# Minibinder mutations at the surface of a bacterial adenylylsulfate kinase

The target is a bacterial adenylylsulfate kinase, an enzyme that phosphorylates adenosine 5′-phosphosulfate in sulfate metabolism.

Target sequence: MVIWIVGLSGTGKTTLATHVVEQIRQLNGKVVLLDGDVIRTLFGNDVDHTINGRLKNAERLSVLTKFLADQGIHVVAAVLSIFPEWRRWNRENIPDYSEVYLKASMQTLLRRDIKDLYAKAIKGEILNVVGVDIPFPEPVNPELVIENDIDLVDFQELTARIMNIAAVQKALGNA

The starting design is a minibinder of 64 residues: MTLEEFIDYMLEKIGIKLSPEEKDEVRQMAAFLYVQRQRGLSDETIEEIIEAFKKYLKERQRKN

Folding the sequences together gives this model.
């Protein structure tokens, strides 16, 4: 089964994904954690952060995820996932695929703005920032939307909501 | 074990004749599994993925 956690930088998606992976392993599930940085490193950082570089990375993420899922290995992905065509490909080609949208307003992201990523991008001091100069097409029909505009985040509660997704329970409930 | 030692291990474990492109794919999968091992993926699961990848490569070679 695959849990595709979609969110902009600064939403806490990788931390949430780590908690979900830990829960799956506690249930004796075979699971891999994927993120965009892992994929970039695996291919020797041969693509950049332009939209074309992100498209190549998106293909690599989706294809690797399908390969692992077809082997009976669970995948938790913490991803920007800015290409609706690849999200559609995932739904059509990956069995037991669930999208989780970790949503935060731009106001929240600017308040939390570690290393001034969004502030610099808005000023034009850096380029290729998703949610600023690169569009972020939101997931259309995610299995779960998590609003993360609150400063006190309970990752255990959010993890429990993800673990209660019907497809996730079906894949892990046979223990 | 170093990354280069793990790559060599995986190439030996695959054990079939590989094109230069297929060798690059094996190196990439090995680097992925090396990172996943550091993130807590069990050696048993790593071996299952290696065997599945070998089967995948054999199947692809048969189809041209």
């Amino acid at each position: 089964m695959v849990i595709w956690i979609v969110g902009l930088s600064g939403t806490g998606k990788t931390t949430l994904a780590t908690h979900v992976v830990e829960q799956i392993r506690q249930l004796n599930g075979k699971v891999v954690l994927l993120d965009g940085d892992v994929i970039r490193t695996l291919f020797g950082n041969d693509v950049d952060h332009t939209i074309n570089g992100r498209l190549k990375n998106a293909e690599r993420l989706s294809v690797l995820t399908k390969f692992l899922a077809d082997q009976g290995i669970h995948v938790v992905a913490a991803v920007l996932s800015i290409f609706p065509e690849w999200r559609r490909w995932n739904r059509e080609n990956i069995p037991d695929y669930s999208e989780v949208y970790l949503k935060a307003s731009m106001q929240t992201l600017l308040r939390r703005d570690i290393k001034d990523l969004y502030a610099k991008a808005i000023k034009g001091e850096i380029l290729n920032v998703v949610g600023v100069d690169i569009p972020f097409p939101e997931p259309v029909n995610p299995e779960l939307v998590i609003e993360n505009d609150i400063d006190l985040v309970d990752f255990q509660e959010l993890t429990a909501r993800i673990m209660n997704i019907a497809a996730v329970q079906k894949a892990l409930g046979n223990a | 074990m170093t990354l280069e030692e793990f790559i060599d291990y995986m190439l030996e474990k695959i054990g079939i004749k590989l094109s230069p492109e297929e060798k690059d794919e094996v190196r990439q999968m090995a680097a992925f599994l090396y990172v996943q091992r550091q993130r807590g993926l069990s050696d048993e699961t790593i071996e299952e993925i290696i065997e599945a990848f070998k089967k995948y490569l054999k199947e692809r070679q048969r189809k041209n």

The site spans helical and strand segments of the target. Its hydrophobic residues include Val32, Leu34, Leu42, Phe43, Leu64, Phe67 and Leu68, and its polar residues include Arg25, Lys30, Lys56, Arg60 and Gln71.

All structures and binding effects described here come from computation, and none has been measured in the laboratory. Every mutation is in the binder, and each variant is compared with its parent, the best design up to that point. The first parent is the starting design, which has no reliably predicted position on the target.

## Ile49Pro

Ile49 lies in the binder's third helix and has no assignable target contacts in the parent. Predicted affinity is lower with proline. The variant's position is also uncertain, so contacts offer no explanation, although proline lacks a backbone NH and may disturb the helix.

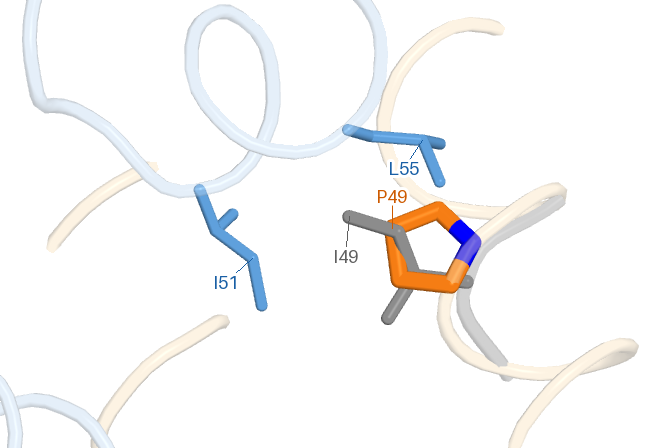
Ile49Pro near target Ile51 and Leu55, with the parent overlaid on the variant's pose, the old side chain in gray, the new one in orange and target residues in blue. These views use one predicted model apiece and draw its polar contacts as dashes; the text counts only contacts that most of the models share.

## Met29Gln

This mutation puts a polar amide in place of a hydrophobic side chain in the second helix, where the partners of Met29 are unknown. Predicted binding is weaker. No dependable binding mode emerges, and the loss of nonpolar surface is only a possible cause.

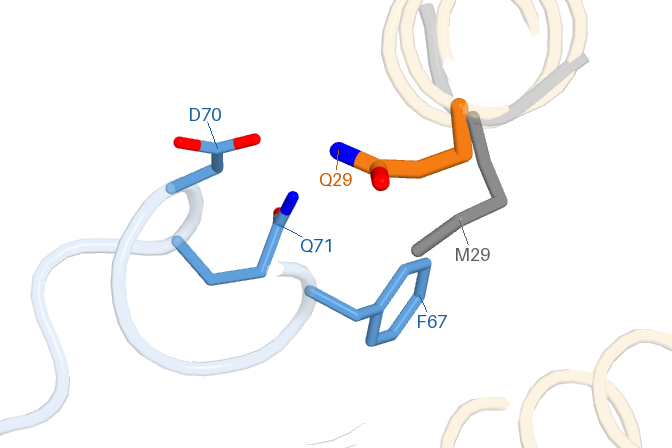
Met29Gln with target Phe67, Asp70 and Gln71, the parent overlaid on the variant's pose.

## Gln36Phe

Gln36, further along the second helix, likewise has no established contacts. Replacing it with phenylalanine gives a predicted loss. The ring is bulkier and cannot form the amide's hydrogen bonds, but the complex remains too uncertain to show whether either difference matters.

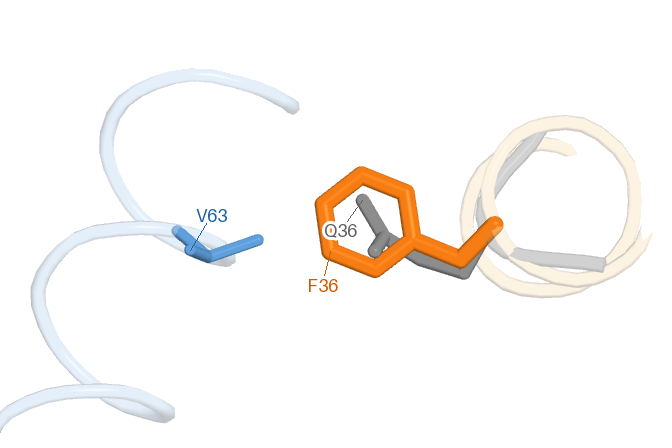
Gln36Phe beside target Val63, the parent overlaid on the variant's pose.

## Phe32Pro

Proline here replaces an aromatic residue in the middle of the second helix, whose target partners are undefined. Predicted affinity falls, and the binder still has no clear placement. Removing a large side chain and straining the helix could both contribute.

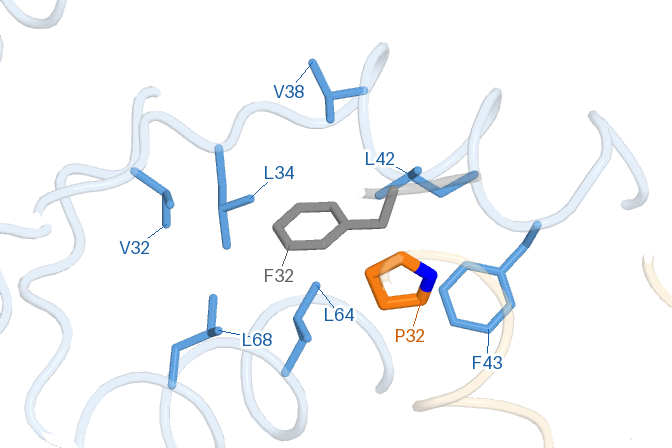
Phe32Pro among target Val32, Leu34, Val38, Leu42, Phe43, Leu64 and Leu68.

## Phe32Ala

The same phenylalanine is cut back to a methyl group. The result is a predicted loss, again without a trustworthy complex. Because alanine suits helices well, this suggests that the missing side chain matters apart from any backbone strain.

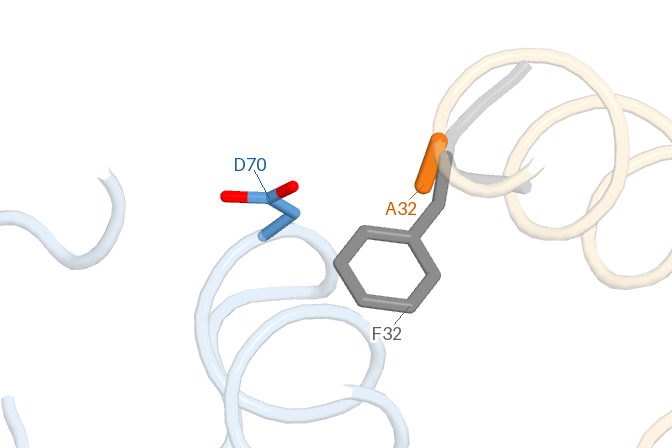
Phe32Ala near target Asp70, the parent overlaid on the variant's pose.

## Ile49Trp

Tryptophan puts a large, rigid ring system in place of Ile49, whose contacts remain unassigned. Predicted binding is weaker than the parent's. The placement is unresolved, so a poor steric fit is plausible but cannot be shown.

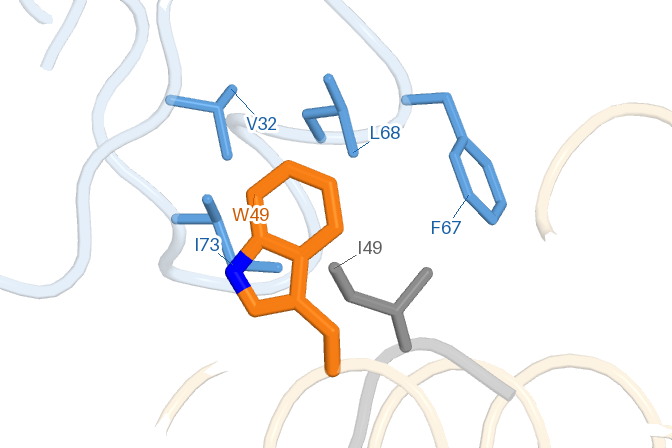
Ile49Trp with target Val32, Phe67, Leu68 and Ile73.

## Phe32Val

This variant exchanges Phe32, still without known partners, for a small, branched hydrophobic residue. Predicted affinity is lower, and no binding mode is established. Proline, alanine and valine are all much smaller than phenylalanine, so the position may need a side chain with more reach.

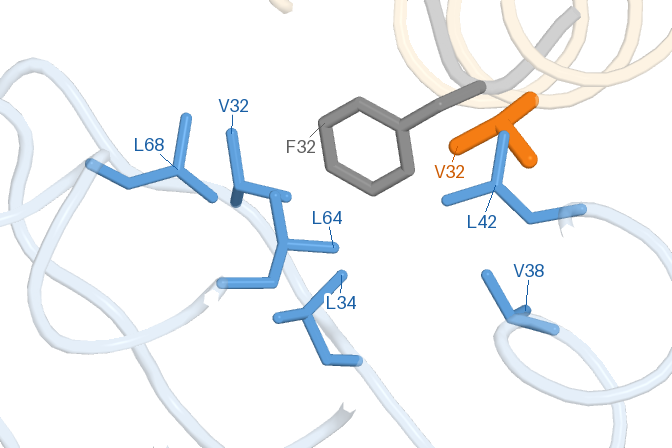
Phe32Val among target Val32, Leu34, Val38, Leu42, Leu64 and Leu68.

## Glu48Gln

Glu48 sits in the third helix, with no defined contacts in the parent, and glutamine keeps its shape while removing its charge. Predicted affinity rises sharply, and the binder now takes a well-defined position on the target.

Gln48 forms hydrogen bonds with target Lys30 and the backbone of target Gln71. Glutamate could also pair with a lysine, but only the amide can donate a hydrogen bond to a backbone carbonyl, which may explain the preference. This variant becomes the parent.

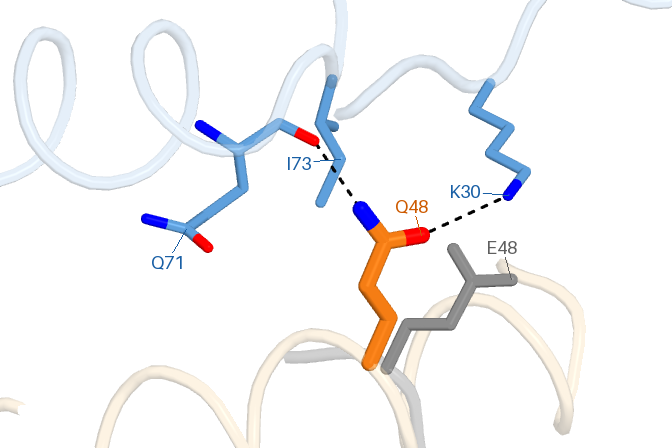
Glu48Gln with target Lys30, Gln71 and Ile73.

## Gln36Asn

In the new parent, Gln36 rests against target Val32 and forms a hydrogen bond with the backbone of target Leu33. Asparagine shortens it by one methylene. Predicted binding is stronger.

Asn36 keeps both interactions, and the differences appear elsewhere. Binder Met29 gains contact with target Phe67 and binder Arg39 with target Leu33, while binder Phe32 trades target Leu42 for Ile39. The shorter amide may let the helix settle more favorably while still bonding to the strand. The mutation is carried forward with Glu48Gln.

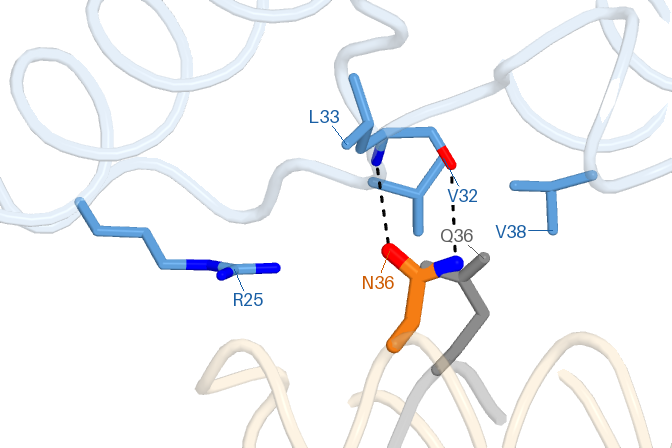
Gln36Asn with target Arg25, Val32, Leu33 and Val38.

## Ala52Met

Ala52, in the third helix, lies against target Gln71, and methionine lengthens it considerably. Predicted affinity falls steeply. The binder loses its defined placement, leaving no new contacts to examine. The helix probably approaches the target too closely here to accommodate a long side chain.

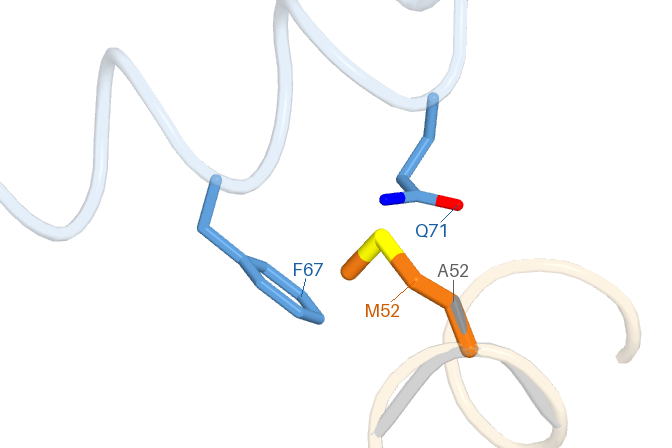
Ala52Met with target Phe67 and Gln71, the variant overlaid on the parent's pose.

## Phe32Met

Binder Phe32 now occupies a hydrophobic patch formed by target Val32, Leu34, Ile39, Leu64 and Leu68. With methionine in its place, predicted affinity is essentially unchanged.

Met32 reaches the same residues. Together with the predicted losses for smaller residues in the starting design, this suggests that hydrophobic bulk and reach matter more than aromaticity. The parent keeps Phe32.

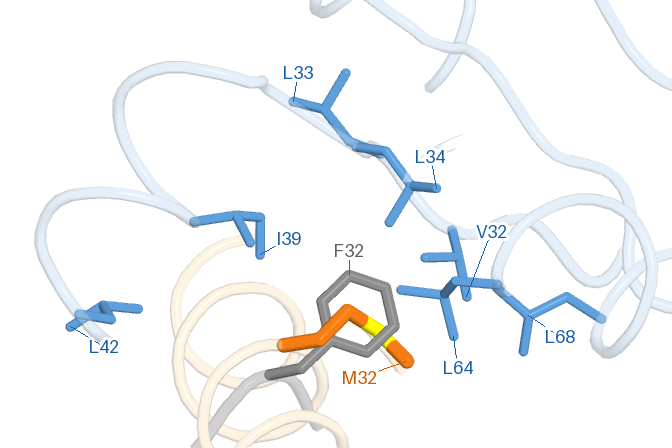
Phe32Met among target Val32, Leu33, Leu34, Ile39, Leu42, Leu64 and Leu68.

## Leu41Asp

Leu41, in the loop between the second and third helices, contacts target Val32. Substituting aspartate lowers predicted affinity.

Asp41 forms a salt bridge with target Arg25, and binder Glu44 gains contact and a salt bridge with target Lys30. However, position 41 no longer covers target Val32, and binder Thr45 loses contact with target Ile73. Exposed ion pairs compete with water and apparently do not repay the lost nonpolar contact. Leu41 is retained.

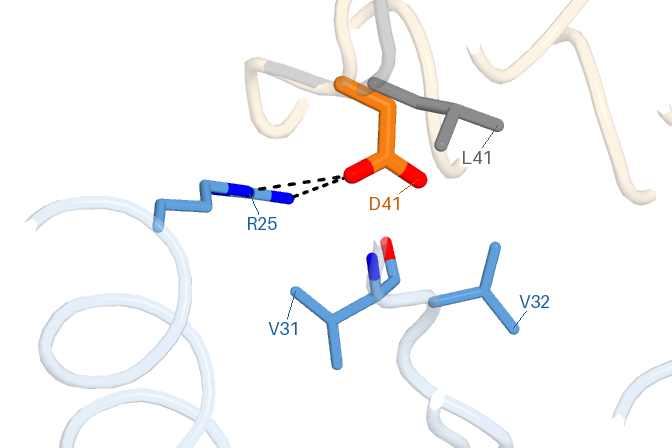
Leu41Asp with target Arg25, Val31 and Val32.

## Asn36Trp

Tryptophan replaces the asparagine that touches target Val32 and bonds to the backbone of target Leu33. The predicted loss is large, and the complex is no longer well defined. The indole probably cannot fit against the strand or reproduce the amide's bonding, a reading consistent with the earlier Gln36Phe result.

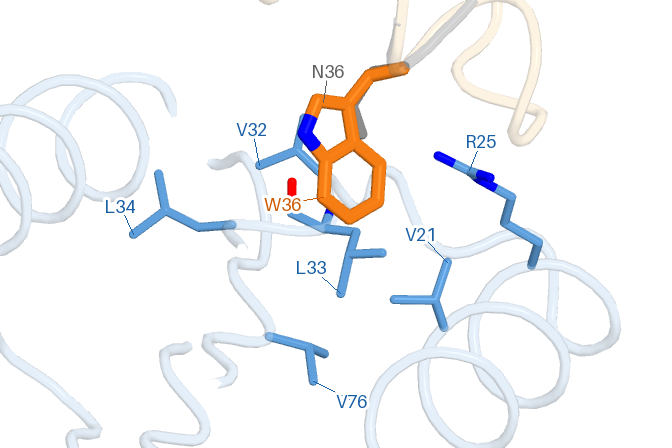
Asn36Trp with target Val21, Arg25, Val32, Leu33, Leu34 and Val76, the variant overlaid on the parent's pose.

## Phe53Pro

Phe53 extends from the third helix to meet target Phe67. With proline there, predicted binding is much weaker, and the binder's position becomes uncertain. The mutation removes an aromatic contact and probably distorts the helix that carries Gln48, and this variant cannot separate the two effects.

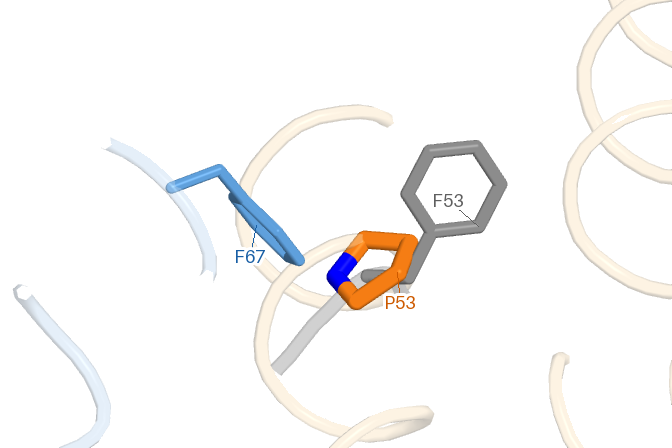
Phe53Pro beside target Phe67, the variant overlaid on the parent's pose.

## Ala52Gly

Glycine removes the methyl group with which Ala52 touches target Gln71. Predicted affinity stays about level. Gly52 only grazes target Phe67 and Gln71, so the methyl contact seems to contribute little. Set beside Ala52Met, the result suggests that this position mainly needs to stay small. Ala52 remains in the parent.

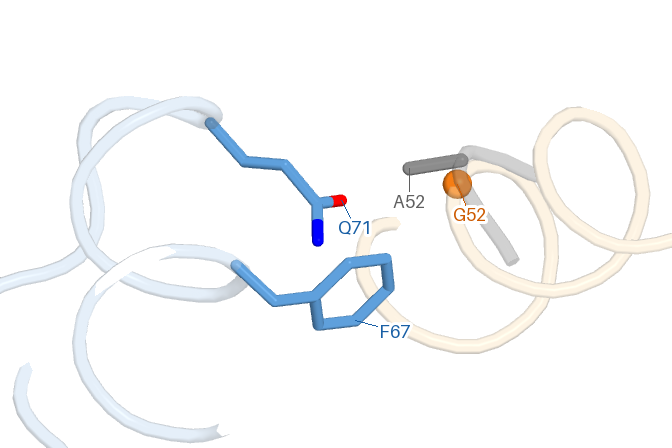
Ala52Gly with target Phe67 and Gln71.

## Gln28Leu

Gln28, in the second helix, contacts target Phe43, and leucine replaces its polar tip with a branched hydrocarbon. Predicted affinity is much higher.

Leu28 keeps the Phe43 contact and also reaches target Leu42, Arg60 and Leu64. Binder Glu21 gains salt bridges with target Lys56 and Arg60, and binder Asp24 comes against target Phe43. Meanwhile, binder Phe32 loses contact with target Val32, Ile39 and Leu68.

Leucine likely suits this mostly nonpolar patch because it can be buried without leaving polar groups unpaired. The accompanying changes suggest that the helix also reseats, so the benefit may extend beyond position 28. This variant becomes the parent.

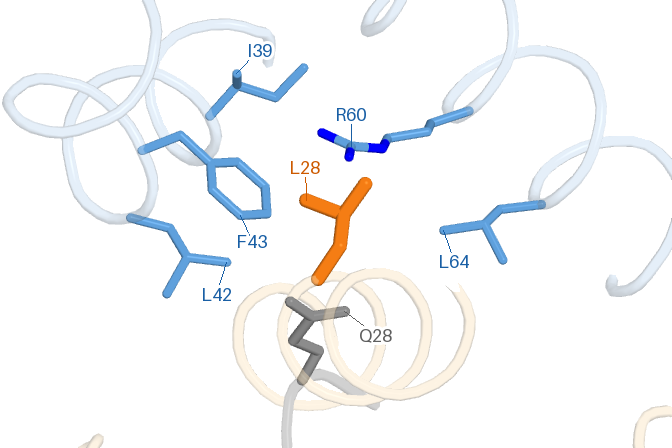
Gln28Leu among target Ile39, Leu42, Phe43, Arg60 and Leu64.

## Arg27Phe

The neighboring Arg27 makes only glancing contact with target Leu42. Changing it to phenylalanine produces a large predicted loss.

Phe27 finds no consistent partner on the target. Binder Glu21 also loses its salt bridge with target Arg60, while binder Asp24 and Leu28 lose contact with target Phe43 and Leu42, respectively. The mutation appears to unsettle this end of the helix, although the contacts do not reveal how. Arg27 is kept.

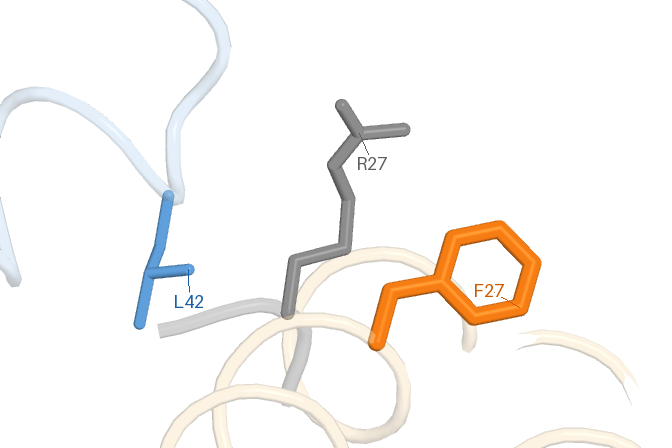
Arg27Phe near target Leu42.

## Glu25Arg

Glu25, early in the second helix, just brushes target Leu64, and arginine reverses its charge. Predicted binding is far weaker.

Arg25 of the binder makes no persistent target contact, and a new contact between binder Ala31 and target Leu42 does not account for the result. One possibility is that a positive charge is unfavorable in the part of the binder facing target Lys56 and Arg60. The parent is unchanged.

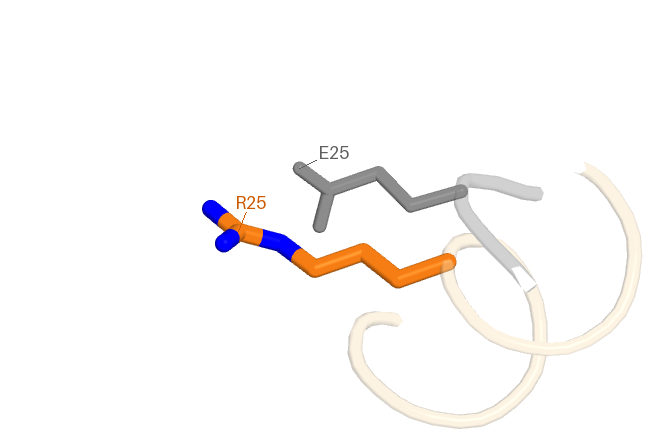
Glu25Arg, with no target residue close enough to be drawn.

## The resulting design

The best design overall is Gln28Leu/Gln36Asn/Glu48Gln. Its predicted affinity is far higher than that of the starting design, and its modelled interface is well defined.

Final sequence: MTLEEFIDYMLEKIGIKLSPEEKDEVRLMAAFLYVNRQRGLSDETIEQIIEAFKKYLKERQRKN

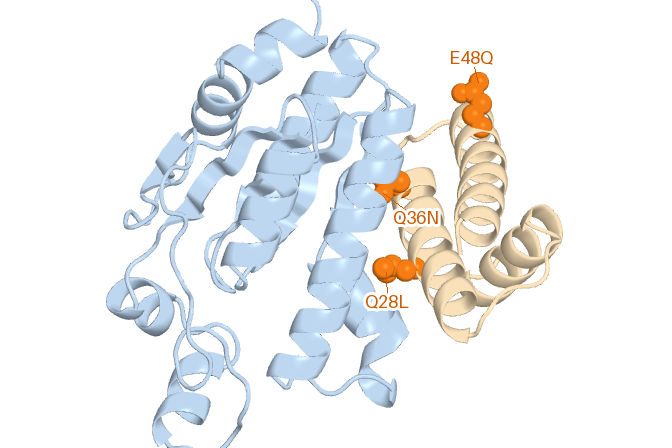
The whole final complex, with the target in pale blue, the binder in pale orange and the side chains that differ from the start as orange spheres.

## What this target wants from a binder

The predictions favor a hydrophobic center supplied by the binder's second and third helices. Leucine at 28 covers target Leu42, Phe43 and Leu64, while Met29 meets target Leu64, Phe67 and Leu68. Position 32 appears to need a large nonpolar side chain. Phenylalanine there finally contacts target Leu34, Asp35, Val38 and Leu61, and methionine served equally well in an earlier parent. Binder Ile49 lies against target Leu68 and Ile73, binder Phe53 and Tyr56 meet target Phe67, and binder Leu41 covers target Val32.

Around this center, the predictions favor neutral amides at two positions. Gln48 bonds to target Lys30, and Asn36 bonds to target Arg25 and the backbone of target Leu33. Binder Arg39 adds hydrogen bonds with target Thr18 and Arg25. At the other end, binder Glu21 pairs with target Lys56 and Arg60, and binder Asp24 with Arg60, although neither acidic residue was itself mutated. Position 52, facing target Phe67 and Gln71, does best with alanine or glycine.

The predictions disfavor proline at the helical positions tried, bulky residues at 36 and 52, and aspartate in place of Leu41. With less certainty, because those variants lack a defined complex, they also disfavor small residues at 32, glutamine at 29 and tryptophan at 49. Glu25 and Arg27 are best retained, since the replacement tried at each brings a large predicted loss despite their marginal contact with the target.